A minibinder against a Cellvibrio regulator of ribonuclease activity B domain-containing protein

The surface covered by the binder comprises an exposed β-strand, a neighbouring helix bearing leucine and methionine, and surrounding loops and short helices rich in aspartate and glutamate. It belongs to a regulator of ribonuclease activity B domain-containing protein from Cellvibrio. The 74-residue minibinder pairs its second strand with the exposed strand of this target.

Target sequence: MEFPNDDDGGLLQMLHEHGIDLTAPMDLEFGVHCPDEATALQIETALQAAGYKAHALYDEGDLEEGEVMTAENEESWPFWAVVVFINMVPEYHEIQRIQAHLNELAGPLGGKSDGWGAVIE

Starting binder sequence: RREHIYVFIYDERGRLIAFYRFRSLPSARRRFRLRRFDLLRIIRIGDDVTIYIFRARLPSGGIIYIIIIIIYED

Backbone model:
């Protein structure tokens, strides 16, 4: 099986090499990064109106007690997101289309598509 | 340089139980709270690939391994 040479194609190639059946539906998760709570709630509403199973969430981050947000610890900051759940065959073009559609709906509100994945079991 | 970031999560028997693609290392680190996991190994393959291997204990008591693969391209 041959996949396009980009981020999504690379993941699909690796899943194939792990022996995952890419012809079967999976419960995929698509992420949307949001700058704040108000934006996340607006994006959740917009995505739900478009028919997506979307849920805003707050991630408390991983800063230690007394630690302040700096550029060096950005990966530990709290953040808001919207997660979209879709049961689908993980077909490359559909995955691309969904991410583009999420960007189309969330972009004007300040959100940005931020990857995808699944829990397999 | 462009980064391709993949995350693979395995149970203690070596079965793949989750996978993700992220746009950036900070996004991946935020999702998985990597500061709180045991970093077991860093594998560097030339200048182009870095692999982090973490171990974490689930609330259920099970052990998982979290593999982060960063591939750099020009």
């Amino acid at each position: 099986m041959e996949f396009p040479n980009d981020d999504d194609g690379g993941l699909l190639q690796m899943l194939h090499e792990h022996g995952i059946d890419l012809t079967a539906p999976m419960d995929l998760e698509f992420g949307v990064h949001c700058p704040d709570e108000a934006t996340a709630l607006q994006i959740e509403t917009a995505l739900q109106a478009a028919g997506y199973k979307a849920h805003a969430l707050y991630d408390e981050g991983d800063l230690e007690e007394g630690e302040v947000m700096t550029a060096e610890n950005e990966e530990s900051w709290p953040f808001w997101a919207v997660v979209v759940f879709i049961n689908m065959v993980p077909e490359y073009h559909e995955i691309q289309r969904i991410q583009a559609h999420l960007n189309e709906l969330a972009g004007p509100l300040g959100g940005k598509s931020d990857g995808w994945g699944a829990v397999i079991e | 340089r462009r980064e391709h970031i993949y995350v693979f999560i395995y149970d203690e028997r070596g079965r793949l139980i989750a996978f993700y693609r992220f746009r950036s290392l900070p996004s991946a680190r935020r999702r998985f709270r990597l500061r709180r996991f045991d970093l077991l190994r860093i594998i560097r393959i030339g200048d182009d690939v870095t692999i982090y291997i973490f171990r974490a204990r689930l609330p259920s008591g099970g052990i998982i391994y979290i593999i982060i693969i960063i591939i750099y391209e020009d």

All structures and outcomes here are computed predictions, untested by experiment. Each variant carries replacements in the binder and is compared with the parent sequence, the best design up to that point.

1. With P26R/I71A, the predicted association with the target improves. In the binder's helix, Pro26 rests against target Glu75, whereas Arg26 forms a salt bridge with target Glu74. Ala71 gives up only a marginal contact with target Met14. The new charge pair is the likelier cause, and both replacements are carried forward.

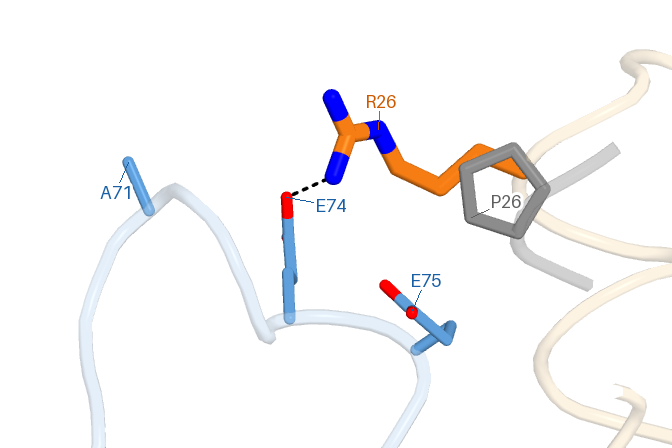
P26R beside target Ala71, Glu74 and Glu75, with the old side chain gray, the new one orange and target residues blue. The close-ups each come from a single predicted structure, whose polar contacts are dashed; a bond that most other predictions lack is treated as absent in the text.

2. After F19I/R30L, the modelled complex stays about as stable as before, and the parent sequence is retained. Ile19 covers less of the target strand than Phe19, but keeps the backbone hydrogen bond to target Ala118 and contact with target Leu11 and Leu15. Leu30 trades a salt bridge with target Glu74 for contact with target Phe79. Nonpolar packing may offset the losses.

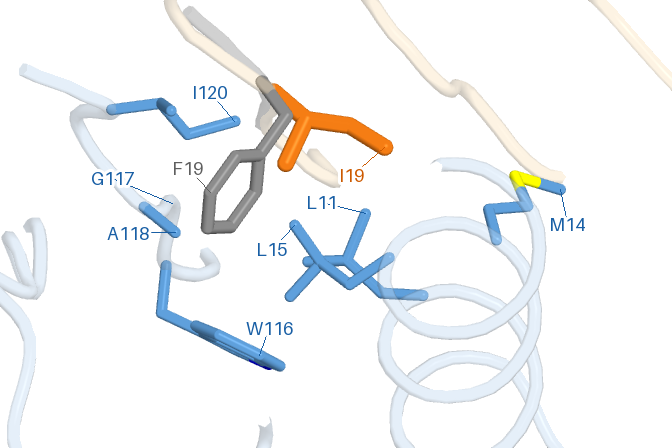
F19I among target Leu11, Met14, Leu15, Trp116, Ala118 and Ile120.

3. The predicted outcome of F8L/Y20F is an essentially unchanged complex, and neither replacement is kept. Leu8 only grazes target Leu11, Met14 and His18, against which Phe8 lies. Phe20 meets target Glu29 and Gly117 as the tyrosine does. Neither the ring at position 8 nor the hydroxyl at 20 appears essential.

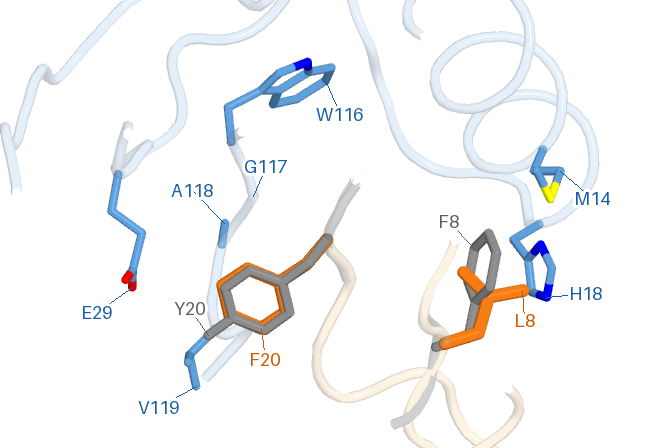
Y20F and F8L with target Met14, His18, Glu29 and Trp116 through Val119.

4. If I17L/F22L were made, binding would be expected to stay much the same, so the parent sequence stands. Binder residue 17 bonds to target Ile120 through its backbone, which leucine does equally well. Residue 22 only brushes target Asp114 in either form.

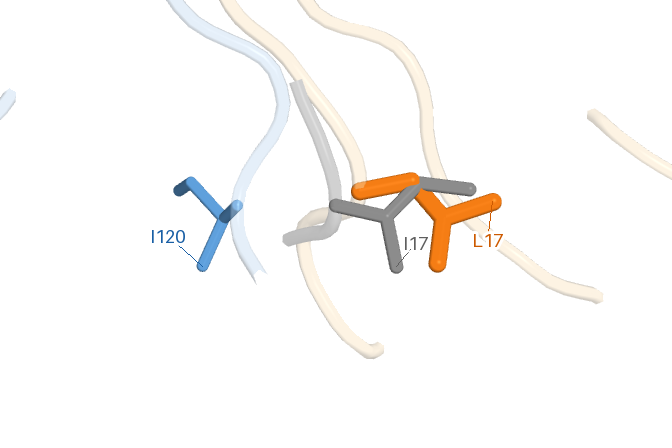
I17L next to target Ile120.

5. With Y6S/R33L, the modelled association deteriorates, and the variant is set aside. Tyr6 hydrogen-bonds to the backbone of target Asp7 and covers target Gly10, Leu11 and Met14, while the short serine makes no lasting contact. Leu33 forfeits a salt bridge with target Asp59. Either loss could be responsible.

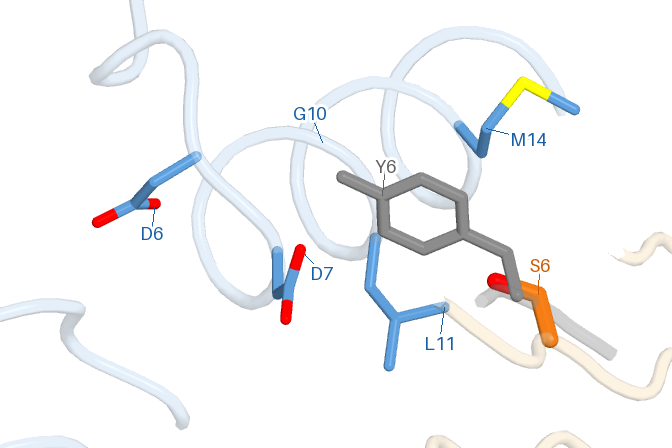
Y6S facing target Asp7, Gly10, Leu11 and Met14.

6. Owing to Y10R/R21Y, the complex is predicted to weaken, and the parent sequence remains. Arg10 keeps a hydrogen bond to target His18 but lacks the ring's packing. Tyr21 retains backbone pairing with target Trp116 and hydrogen-bonds to target Asp7, yet as a neutral residue it cannot reproduce the arginine's salt bridges to target Asp7 and Asp8.

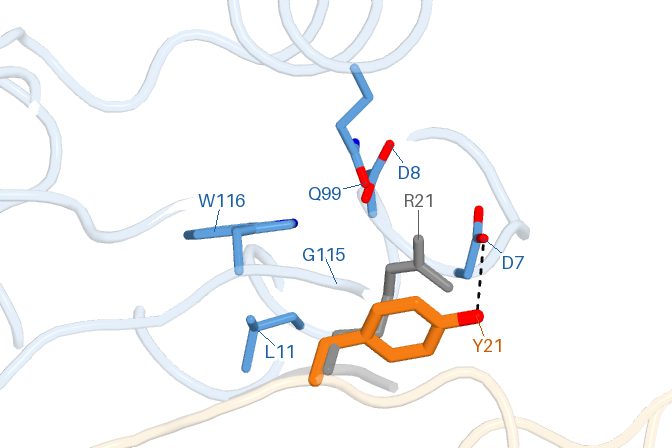
R21Y among target Asp7, Asp8, Gln99, Gly115 and Trp116.

7. The computed outcome of Y10S/L16N is a greatly destabilized complex, and the pair is discarded. Ser10 loses both the hydrogen bond and the packing with target His18. Leu16 nestles among target His18, Ile20 and Ile120, which the polar Asn16 scarcely engages. Together the replacements probably uncover a largely nonpolar patch.

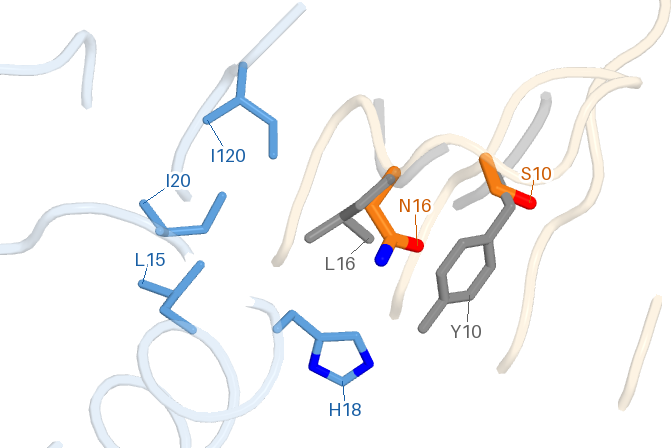
L16N and Y10S near target Leu15, His18, Ile20 and Ile120.

8. If Y6I/Y10T were made, predicted binding would be compromised, so neither is adopted. Ile6 still meets target Leu11 and Met14 but cannot hydrogen-bond to the backbone of target Asp7, and Thr10 loses hold of target His18. Tyrosine's combination of reach, ring and hydroxyl seems to suit this target helix.

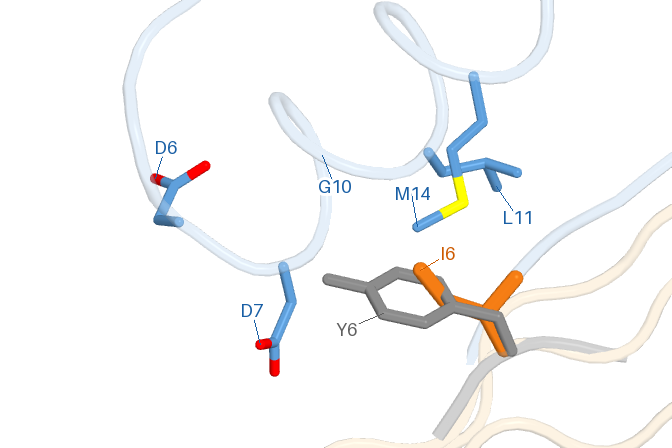
Y6I facing target Asp7, Gly10, Leu11 and Met14.

9. With H4R/R26K, the computed association improves, and this variant becomes the parent sequence. His4 merely leans on target Asp7. Arg4 forms a salt bridge with it, lies along target Asp6 and hydrogen-bonds to the side chain and backbone of target Asn5. Lys26 preserves the bridge to target Glu74, so the gain more plausibly arises at position 4.

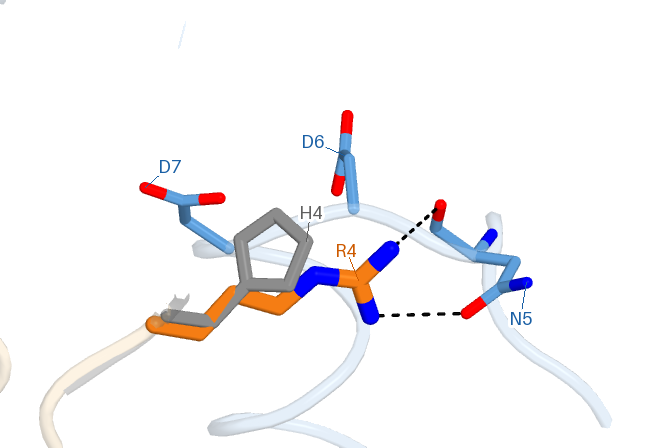
H4R beside target Asn5, Asp6 and Asp7.

10. Owing to F8L/G62R, the modelled complex strengthens, and both replacements are carried forward. Leu8 again loosens contact with target Leu11, Met14 and His18. Arg62 forms a salt bridge with the target's terminal Glu121, where glycine offers no contact. Since F8L brings no evident benefit in variant 3, this bridge is the probable source.

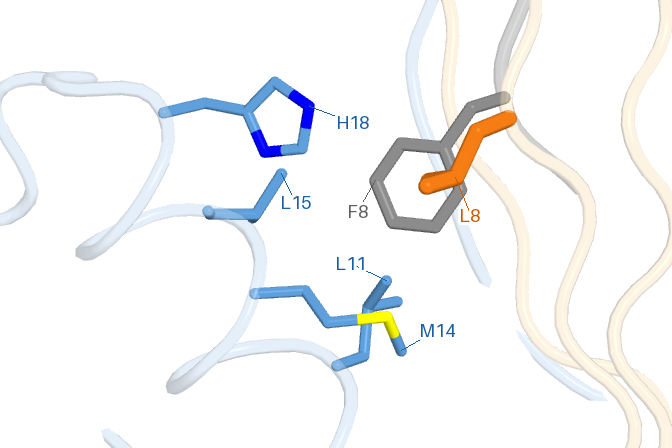
F8L opposite target Leu11, Met14, Leu15 and His18.

11. The expected outcome of S24E/K26R is a complex of similar stability, and the parent sequence stands. Ser24 makes no steady contact, and Glu24 only skims target Asp114, perhaps too lightly for the like charges to matter. Arg26 pairs with target Glu74 as lysine does.

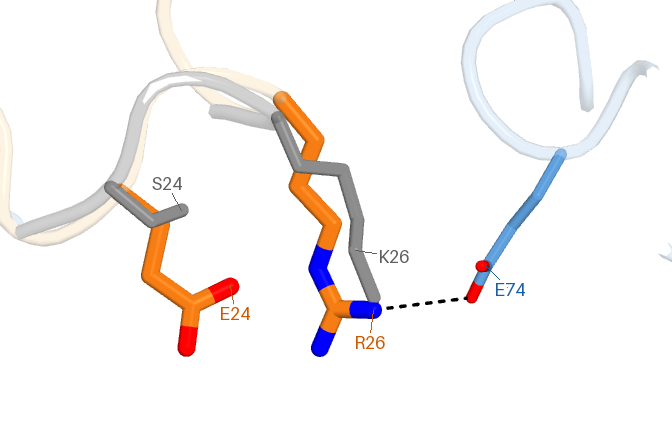
K26R and S24E with target Glu74.

12. If R4H/R62G were made, binding would be expected to suffer, so both arginines stay. His4 hydrogen-bonds to target Asp7 but loses the salt bridge and the bonds to target Asn5, while Gly62 releases target Glu121. This reversal supports the reading of variants 9 and 10 without separating the two positions.

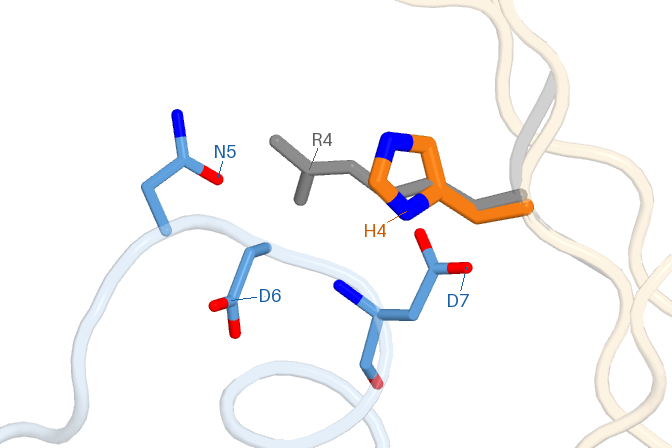
R4H beside target Asn5, Asp6 and Asp7.

13. With K26R/A71I, the predicted association holds, and the parent sequence is unchanged. Arg26 maintains the bridge to target Glu74, and neither alanine nor isoleucine at binder position 71 steadily touches the target. This points to position 26 as the source of the gain in variant 1.

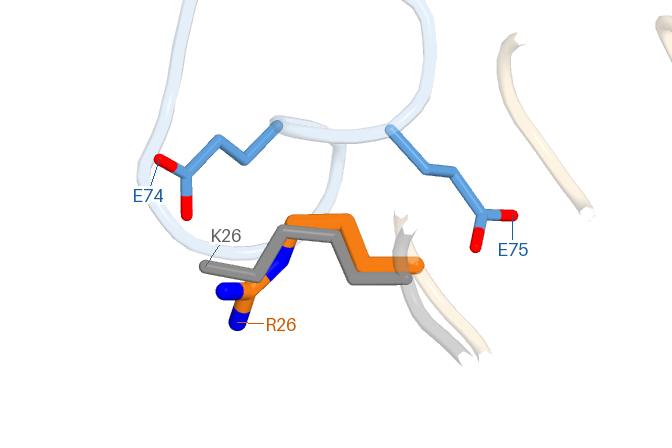
K26R near target Glu74 and Glu75.

14. After K26R/I67V, the computed complex remains about as stable, and the variant is not taken up. Binder residue 67 makes no persistent target contact in either form, and target Glu74 again accepts either basic side chain.

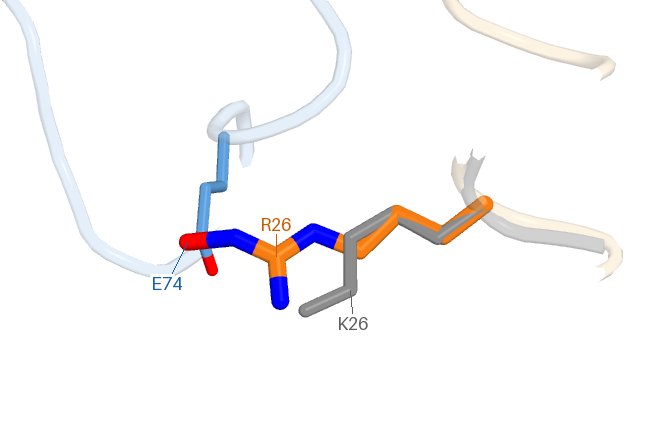
K26R next to target Glu74.

15. The modelled outcome of R4I/K26R is a destabilized complex, and the parent sequence is kept. Ile4 touches target Asp7 but offers it no charge, and the hydrogen bonds to target Asn5 disappear. Because Arg26 still bridges to target Glu74 and is tolerated in other variants, the loss most likely stems from position 4.

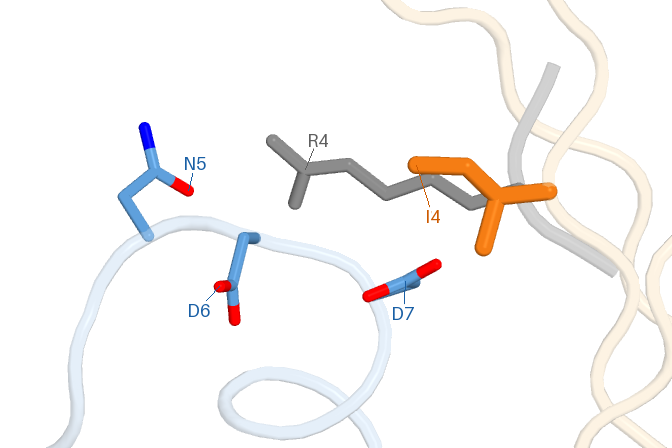
R4I beside target Asn5, Asp6 and Asp7.

16. If R4H/A18Y were made, predicted binding would be severely compromised, so the pair is dropped. Target Asp7 loses its salt bridges to binder positions 4 and 2. Tyr18 keeps alanine's contact with target Val119 and even adds a hydrogen bond to target Glu29. Its bulk may disturb the paired strands, but the contacts do not fully explain so large a decline.

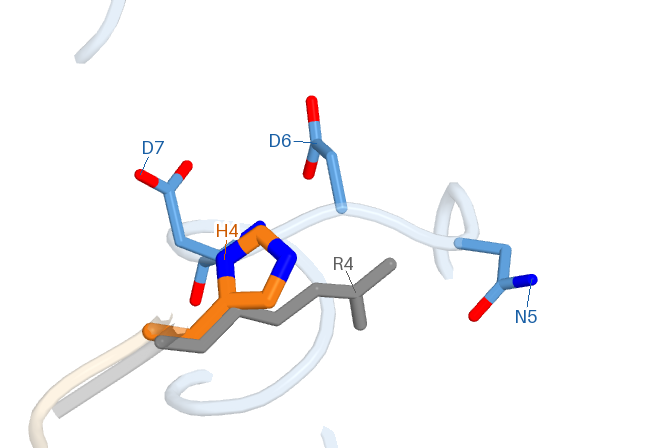
R4H with target Asn5, Asp6 and Asp7.

17. With I17H/A18T, the computed association deteriorates, and neither replacement is kept. His17 retains backbone pairing with target Ile120 but loses it with target Glu121, which also parts from binder Arg62. Thr18 only grazes target Val119, against which alanine sits. The end of the target strand appears less well held.

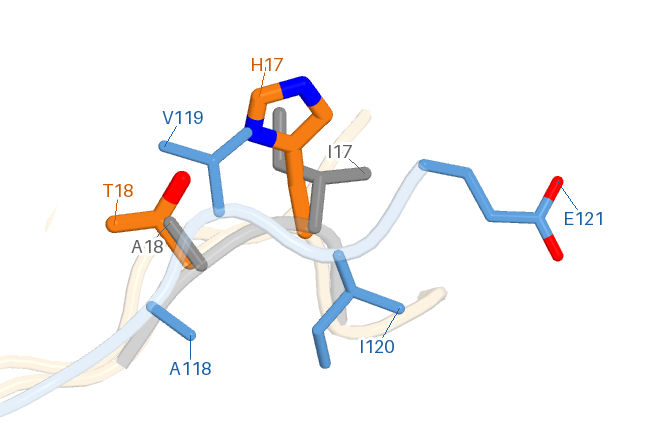
I17H and A18T along target Ala118, Val119, Ile120 and Glu121.

18. Owing to R4H/I17R, the complex is predicted to weaken sharply, and the parent sequence stands. Target Asp7 again loses its bridges to binder positions 4 and 2. Despite its complementary charge, Arg17 gives up isoleucine's contacts with target Glu121, and the bridge from binder Arg62 goes too. Loosening both ends of the target chain together may explain the size of the effect.

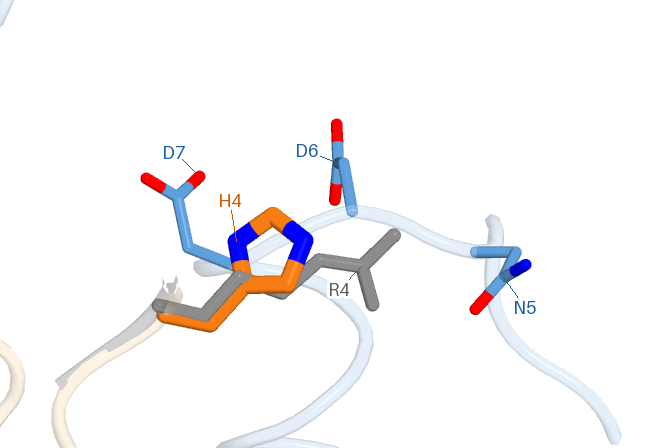
R4H near target Asn5, Asp6 and Asp7.

The best design overall is variant 10, which differs from the start by H4R/F8L/P26K/G62R/I71A. It is predicted to bind far better than the starting sequence, and its interface is modelled with confidence.

Final binder sequence: RRERIYVLIYDERGRLIAFYRFRSLKSARRRFRLRRFDLLRIIRIGDDVTIYIFRARLPSGRIIYIIIIIAYED

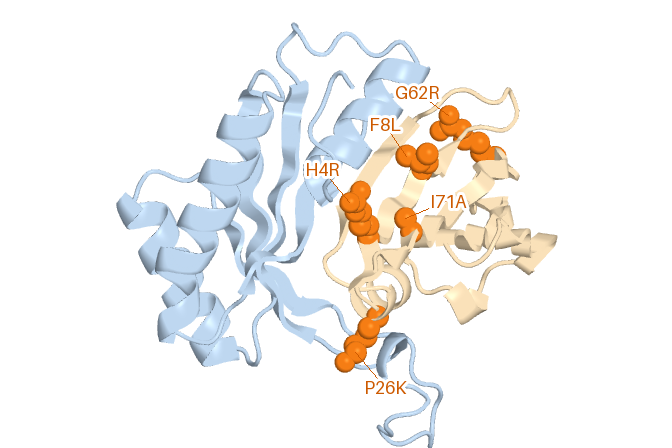
The final complex, with the target pale blue, the binder pale orange and side chains that differ from the start as orange spheres.

The predictions favor a binder that pairs its backbone, at positions 17, 19 and 21, with the target segment from Trp116 to Glu121 and covers the adjacent nonpolar surface. Because replacements come in pairs, the preferences of single positions are inferences. Tyrosines at binder positions 6 and 10 supply both packing and hydrogen bonds along the target helix. Nonpolar side chains suit positions 16, 17 and 19, and a small alanine suits 18. Conservative changes at 8, 20, 22 and 67 appear tolerated.

Around this core, the predictions favor positive charges placed within reach of particular carboxylates: binder Arg4 at target Asp7, Arg21 at target Asp7 and Asp8, lysine or arginine 26 at target Glu74, and Arg62 at target Glu121. They disfavor removing those charges, shortening the two tyrosines, enlarging residue 18, or placing polar side chains at 16 and 17, even a positive one beside an acidic target residue.